Researcher: The target is a DUF6616 family protein from Alphaproteobacteria: MSLAFIELYNPKPSWSALSRSAQEEFMKAVTGHVEGAVAAGVEILAFGTNEASTSRRSPYEYFCVYRLPHADLAREFENLIQASGWYDYFEQTNLCGKSVGVAEHFHSHISR

The starting minibinder is: NSEALIRELERLLPKVEKIPSDTADFVANFARNMIEAAKKGKVSQKQMRAVIKTMKGLIERNS

The predicted pose of the binder on its target:
């Protein structure tokens, strides 16, 4: 059963405090991590910047949306984000859950 | 200490590499890269301990 995993984040002051070369090196490592995840079956659905004009806008500037092929990989994917040092530099909230179809999703909102 | 943590990563890596799963392949690749970076002094002890914990959990679940 596949899962959706969504990251919403902003840079912390600690990210801005790094030298340009340190930022480049960190992002090279992160890129390699994502490439390894893709090789293991993770699908990148969307990476992007939150539009300033979006109605009911989330307060986060950036988003990453993934499809994860199963719970075992999702567990390790989350563990390794922490191990990468990402949270030292980015303030982030996550969403993760089973991906379901249109009918199932909206039907689940109907009480009784 | 960093040197002891690198030795532990190196001890666990072949055990993860023997697990036949896409999850284990992902973790092994991450660990290989971390070991290289750690030997250059570019990885904190906190990061290494997090990877060690991940590897140990994976090994235990597959033993």
């Amino acid at each position: 059963m596949s899962l959706a995993f969504i990251e919403l984040y902003n840079p912390k002051p600690s990210w801005s405090a790094l030298s340009r070369s340190a930022q480049e090196e960190f992002m090279k490592a992160v890129t390699g991590h994502v490439e390894g995840a893709v090789a293991a079956g993770v699908e990148i659905l969307a990476f992007g910047t939150n539009e300033a004009s979006t109605s009911r806008r989330s307060p986060y500037e950036y988003f990453c949306v993934y499809r994860l092929p199963h719970a075992d990989l999702a567990r390790e994917f989350e563990n390794l984000i922490q191990a990468s040092g990402w949270y030292d530099y980015f303030e982030q909230t996550n969403l993760c859950g089973k991906s379901v179809g249109v009918a199932e999703h909206f039907h689940s909102h109907i009480s009784r | 200490n960093s040197e002891a943590l690198i030795r532990e990563l190196e001890r666990l890596l072949p055990k993860v590499e023997k697990i036949p799963s896409d999850t284990a392949d992902f973790v092994a690749n991450f660990a290989r890269n971390m070991i290289e970076a750690a030997k250059k002094g570019k990885v904190s002890q906190k990061q290494m301990r997090a990877v060690i914990k991940t590897m140990k959990g994976l090994i235990e679940r597959n033993s």

Where do they meet?

Modeller: The binder's second and third helices lie against a mostly helical patch of the target, including His33 to Ala40 and Leu73 to Ser84. Every structure and outcome here is computed, not measured in a laboratory.

Researcher: The first step is K42Y. Binder Lys42, in a loop, forms a salt bridge with target Glu25. What affinity change is expected?

Modeller: None to speak of. Tyrosine makes no lasting target contact, so the bridge seems dispensable. The starting design remains the running best.

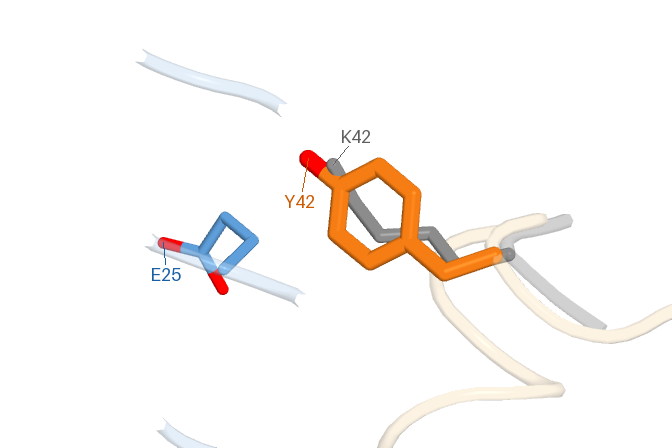
K42Y near target Glu25, with the old side chain gray, the new one orange and target residues blue. Each close-up shows one of several predicted models, with close polar atoms joined by dashes; some don't hold up in repeat predictions, and the text doesn't count them.

Researcher: Thr23, in the binder's second helix, rests against target Glu76. Tell me if T23V compromises binding.

Modeller: Yes, predicted binding is compromised. Valine reaches target Asp72 and Leu73 as well as Glu76, but replacing a hydroxyl with a methyl may suit those acidic neighbours poorly.

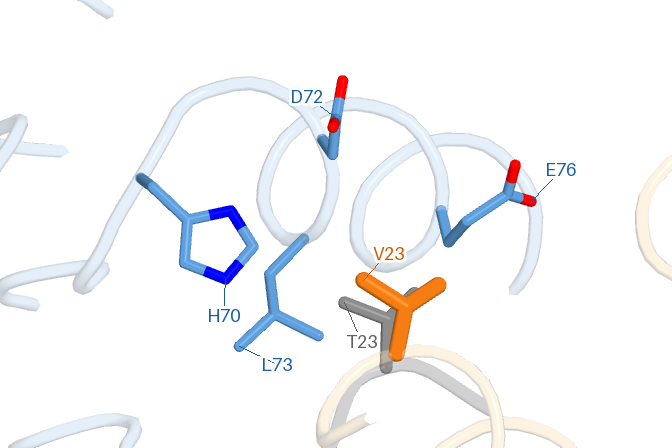
T23V with target His70, Asp72, Leu73 and Glu76.

Researcher: On that helix, Phe26 nestles among target Gly36, Ala37, Ala40, Leu73, Phe77 and Leu80, while Phe30 meets His33, Leu80, Ala83 and Ser84. Do F26M and F30L together make a weaker binder?

Modeller: Much weaker, by prediction, with no reliable binding arrangement. Both replacements are hydrophobic, so the size and flatness of one or both rings probably matter.

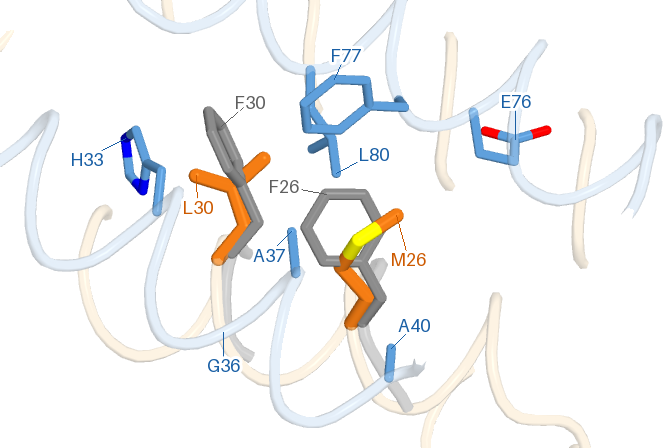
F26M and F30L with target residues including His33, Ala37, Phe77 and Leu80.

Researcher: Binder Val27 leans on target Glu76, and Lys42 pairs with target Glu25. How would you characterise the impact of V27N with K42H?

Modeller: The modelled bound state is greatly destabilised, and the binder's placement becomes uncertain. Since Lys42 was replaceable earlier, I suspect the polar, helix-disfavouring asparagine, but the mutations aren't separated.

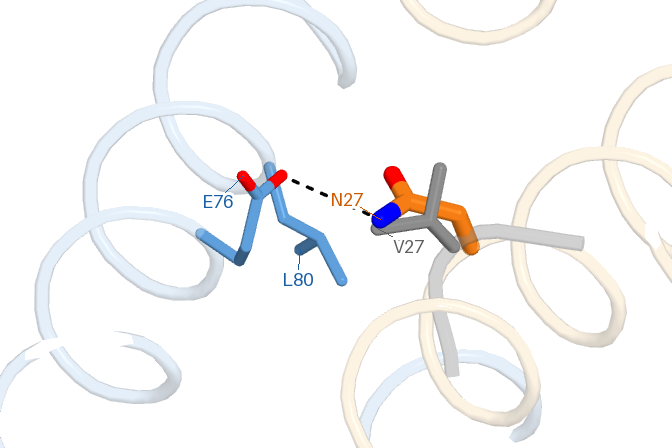
V27N with target Glu76 and Leu80.

Researcher: Back to Phe26, in its hydrophobic pocket between target Ala37 and Leu80. Is the binder improved by F26Y?

Modeller: It appears so, with a large predicted gain. Tyrosine keeps the ring's contacts, adds packing against target His33 and Glu76, and hydrogen-bonds to His33. The hydroxyl likely supplies a polar anchor without sacrificing aromatic fit. Elsewhere, binder Thr54 gains contact with target Asn79, and binder Asp22 loses its hydrogen bond to target His70. This becomes the running best.

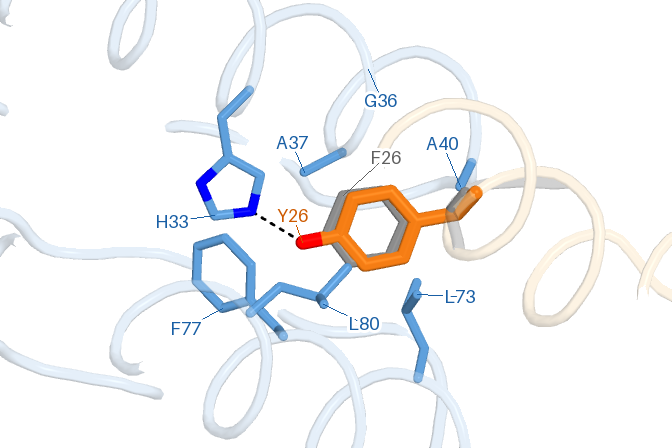
F26Y with target His33, Gly36, Ala37, Ala40, Leu73, Phe77 and Leu80.

Researcher: Next come T23R and F30A. Thr23 touches target Glu76, and Phe30 covers target His33, Leu80, Ala83 and Ser84. How does binding shift, if at all?

Modeller: Sharply downward in the prediction. Arginine forms a salt bridge with Glu76, but alanine only grazes Leu80. The binder moves, and its Tyr26 loses target Glu76 and Phe77. Removing the ring plausibly costs more than the bridge repays.

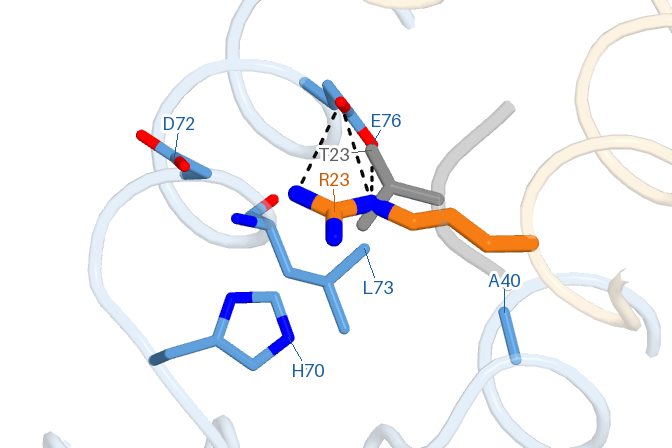
T23R with target Ala40, His70, Asp72, Leu73 and Glu76.

Researcher: What affinity change is expected from T23K with Y26I? Thr23 lies against target Glu76, and Tyr26 fills the pocket while bonding to target His33.

Modeller: A large decrease, with no convincing docked position. Isoleucine offers neither ring nor hydroxyl, a likely cause, though the lysine may contribute.

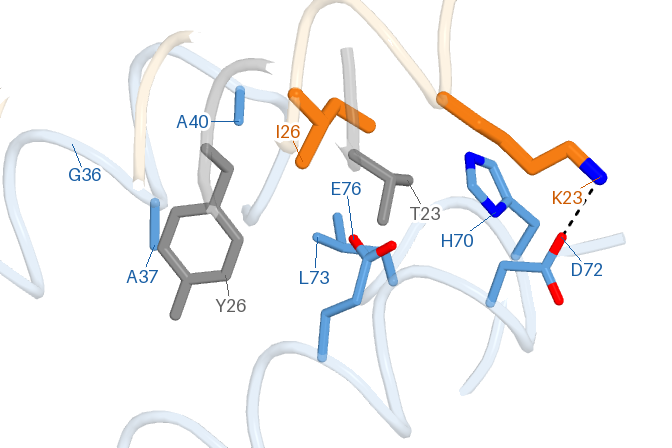
Y26I and T23K with target residues including Ala37, Ala40, Leu73 and Glu76.

Researcher: In the binder's third helix, Gln47 hydrogen-bonds to the backbone of target Ala83 and Ser84, and Val51 brushes Ala83. Tell me if Q47E with V51L compromises binding.

Modeller: Yes, severely; the prediction finds no dependable complex. Glutamate cannot donate hydrogen bonds as glutamine does, and its charge may be unwelcome near backbone carbonyls. This step alone can't apportion blame.

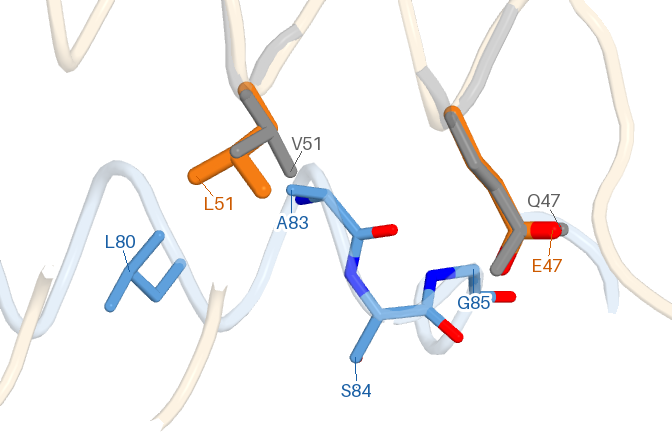
Q47E and V51L, overlaid on the earlier design's pose, with target Leu80, Ala83, Ser84 and Gly85.

Researcher: Further along, binder Arg61 forms a salt bridge with target Glu76 but also lies against the like-charged target Arg75. I wonder whether R61E weakens binding.

Modeller: Yes, predicted binding is far weaker. Glutamate finds no steady partner, even in Arg75, and binder Thr54 loses target Leu80. Arginine's bridge and packing apparently outweigh the repulsion.

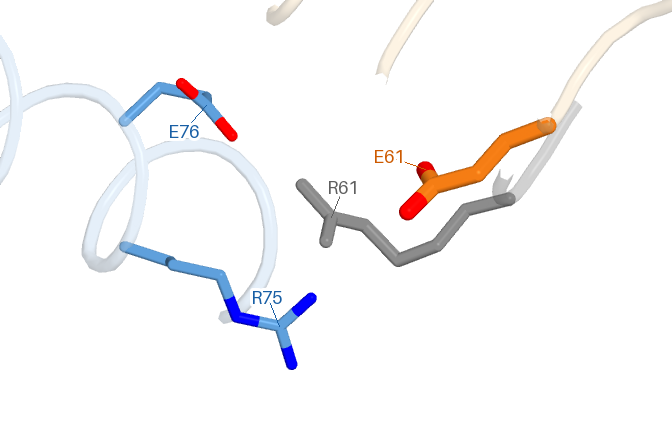
R61E with target Arg75 and Glu76.

Researcher: Thr23 and Arg61 both contact target Glu76. What does T23V with R61D do to the bound state?

Modeller: It is predicted to be destabilised. Valine again touches target Asp72, Leu73 and Glu76, while aspartate holds nothing, and binder Thr54 loses target Asn79 and Leu80. Binder Asp22 regains its bond to target His70, but the contacts don't clearly explain why this setback is milder than with R61E.

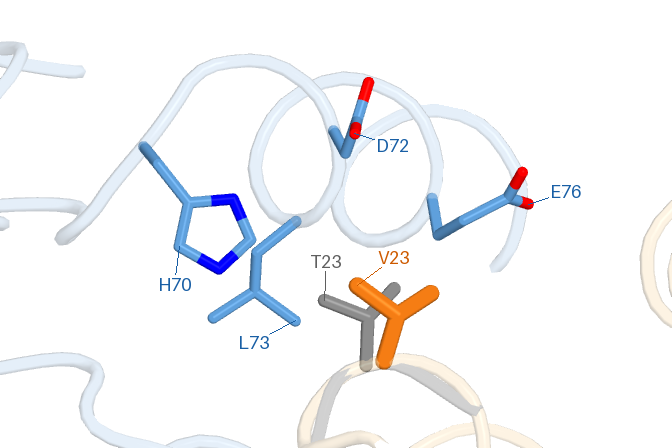
T23V with target His70, Asp72, Leu73 and Glu76.

Researcher: Is the binder improved by R61H, replacing that same arginine beside target Arg75 and Glu76?

Modeller: It appears not; predicted binding worsens greatly. Histidine makes no persistent contact, and binder Thr54 again loses target Asn79 and Leu80. All three replacements lack arginine's reach and dependable positive charge, which may tether this end of the helix.

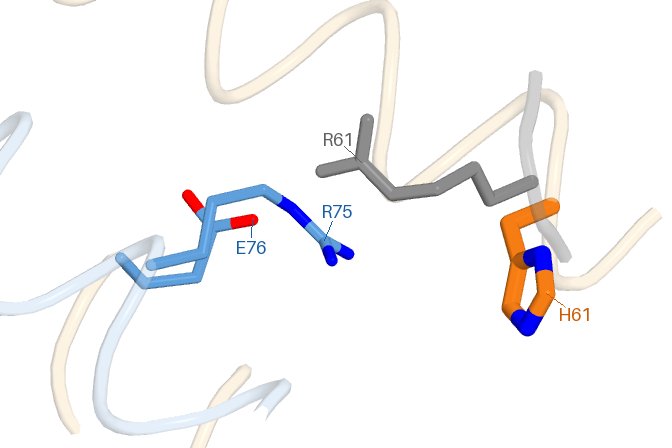
R61H with target Arg75 and Glu76.

Researcher: Binder Ala50, within the third helix, sits against target Ala83. Could you tell me how binding shifts with A50P?

Modeller: Steeply downward, as modelled. Proline scarcely reaches Ala83, binder Thr54 loses target Asn79 and Leu80, and binder Arg61 stops packing against target Arg75. Proline lacks the backbone hydrogen a helix needs, so a distortion probably spreads along it.

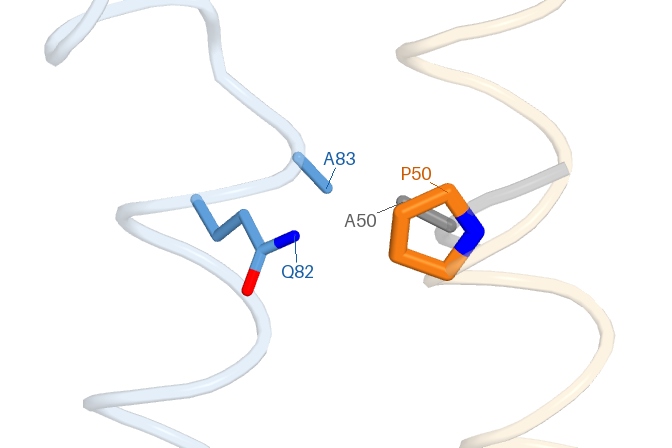
A50P with target Gln82 and Ala83.

Researcher: Now Q47R with V51L. Gln47 bonds to the backbone of target Ala83 and Ser84, and Val51 just reaches Ala83. What is the expected affinity change?

Modeller: An increase. Arginine keeps both backbone bonds and packs along target Ala83, Ser84 and Gly85, while leucine lightly touches Leu80 and Ala83. Binder Met34 gains Ala83, though binder Thr54 loses Leu80. A long, positive donor may suit this helix end, where carbonyls tend to be exposed. Leucine also accompanied Q47E, so arginine looks preferable to glutamate, but neither mutation alone can claim the gain. Both join Tyr26 in the running best.

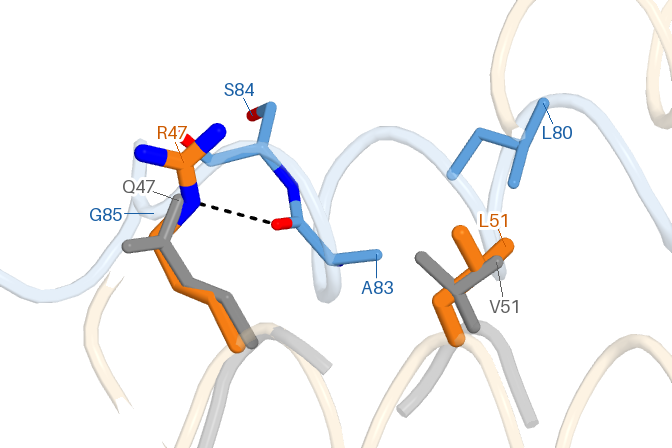
Q47R and V51L with target Leu80, Ala83, Ser84 and Gly85.

Researcher: Binder Phe30 still spans target His33, Leu80, Ala83 and Ser84. Tell me if F30M compromises binding.

Modeller: Yes, heavily, in a prediction that settles on no trustworthy pose. This single mutation isolates the position. As with the earlier leucine and alanine variants, a broad, rigid ring seems to be what is missing.

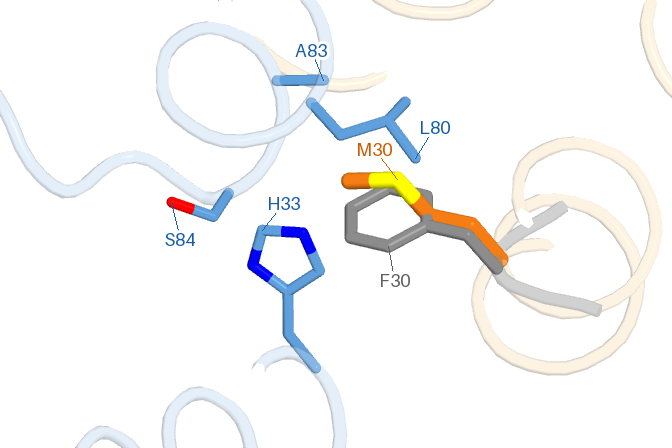
F30M, overlaid on the earlier design's pose, with target His33, Leu80, Ala83 and Ser84.

Researcher: Binder Arg47 lies along target Ala83 to Gly85, and Leu51 skims target Leu80 and Ala83. Might R47Q with L51Y make a weaker binder?

Modeller: Yes, a far weaker one is predicted. Glutamine keeps the backbone bonds but doesn't pack against Ala83, while tyrosine packs more fully against Leu80 and Ala83. The contacts don't account for so large a loss; tyrosine may be too bulky here, on top of any cost of losing arginine.

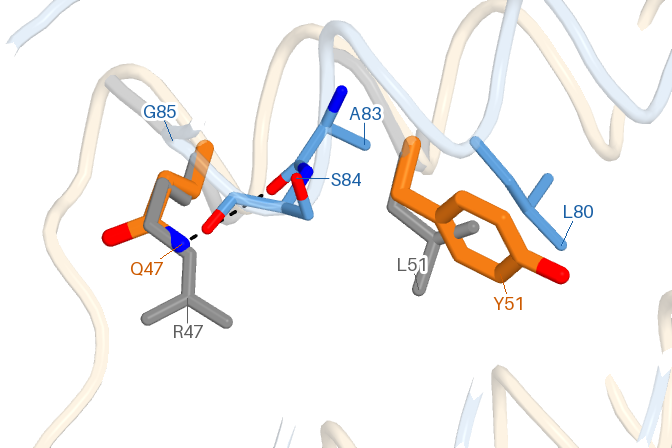
R47Q and L51Y with target Leu80, Ala83, Ser84 and Gly85.

Researcher: Lys46, on the binder's third helix, forms a salt bridge with target Asp88. How would you characterise the impact of K46R?

Modeller: The modelled bound state is essentially unaltered. Arginine makes the same bridge, so either positive side chain seems to serve. The running best keeps lysine.

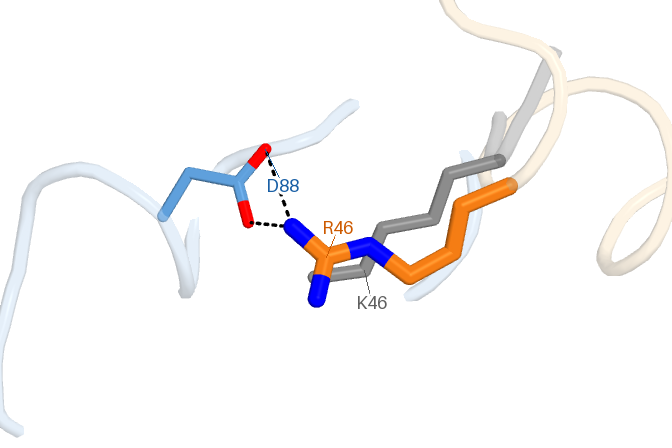
K46R with target Asp88.

Researcher: Is the binder improved by K42P with L51E? Lys42 pairs with target Glu25, and Leu51 lightly meets target Leu80 and Ala83.

Modeller: It appears not; predicted binding falls drastically, leaving the placement unresolved. Glutamate puts a charge beside nonpolar surface, and proline may constrain the loop. Either could be responsible.

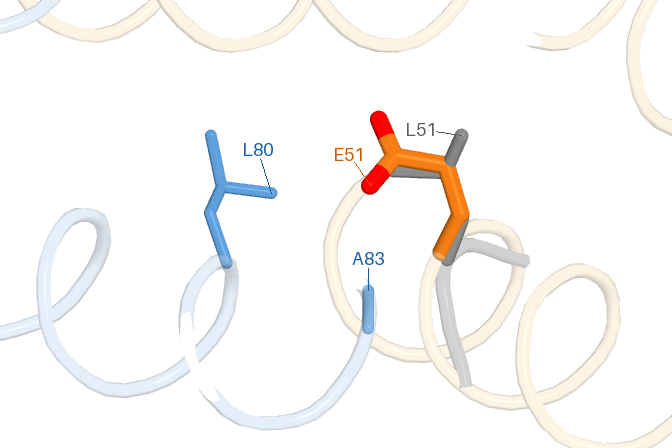
L51E, overlaid on the earlier design's pose, with target Leu80 and Ala83.

Researcher: Binder Met34 rests on target Ala83, and binder Leu58 grazes target Glu76. How does binding shift with M34E and L58V?

Modeller: It doesn't shift appreciably in the prediction. Glutamate makes only glancing contact with Ala83, valine packs against Glu76, and binder Arg47 loses its backbone bond to Ala83. These positions may be tolerant, or the effects may cancel. Neither mutation is kept.

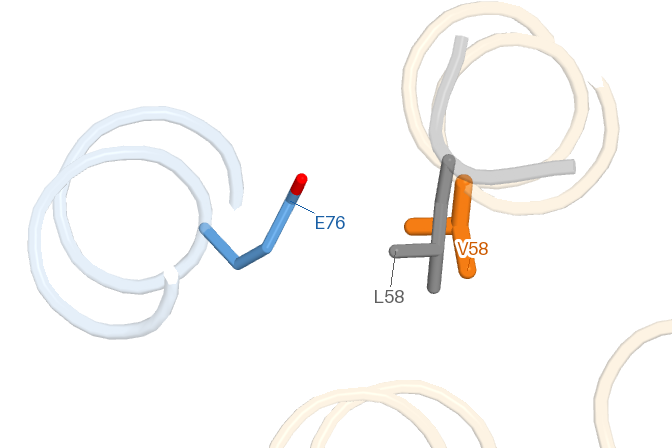
L58V with target Glu76.

Researcher: Which design is best overall?

Modeller: The one carrying F26Y, Q47R and V51L, predicted to bind far better than the start, with a confidently modelled interface: NSEALIRELERLLPKVEKIPSDTADYVANFARNMIEAAKKGKVSQKRMRALIKTMKGLIERNS

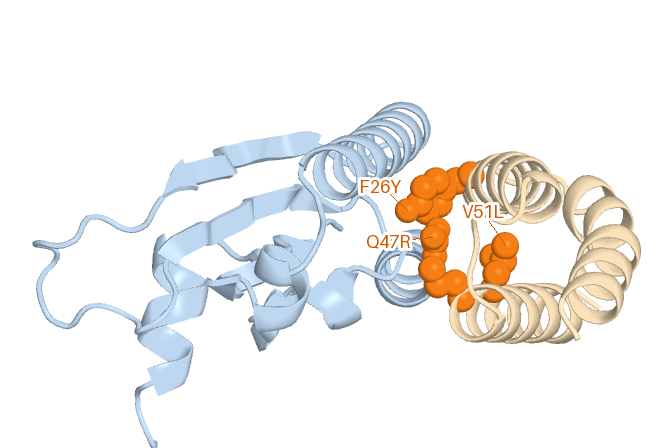
The final complex, with the target pale blue, the binder pale orange and side chains that differ from the start as orange spheres.

Researcher: What does this target want from a binder?

Modeller: The predictions favour two aromatic anchors: tyrosine at binder position 26, filling the pocket and bonding to target His33, and phenylalanine at 30, over target Leu80 to Ser84. They favour arginine at 61 for target Glu76, and arginine at 47 along target Ala83 to Gly85, together with leucine at 51. Binder Thr23, Val27 and Ala50 are best retained, while position 46 accepts lysine or arginine and the bridge from Lys42 seems optional.

They disfavour removing either ring, shorter or acidic residues at 61, valine at 23 and proline at 50. On evidence from paired mutations only, they also warn against glutamate at 47 or 51 and tyrosine at 51. Extra contacts alone don't ensure better predicted binding.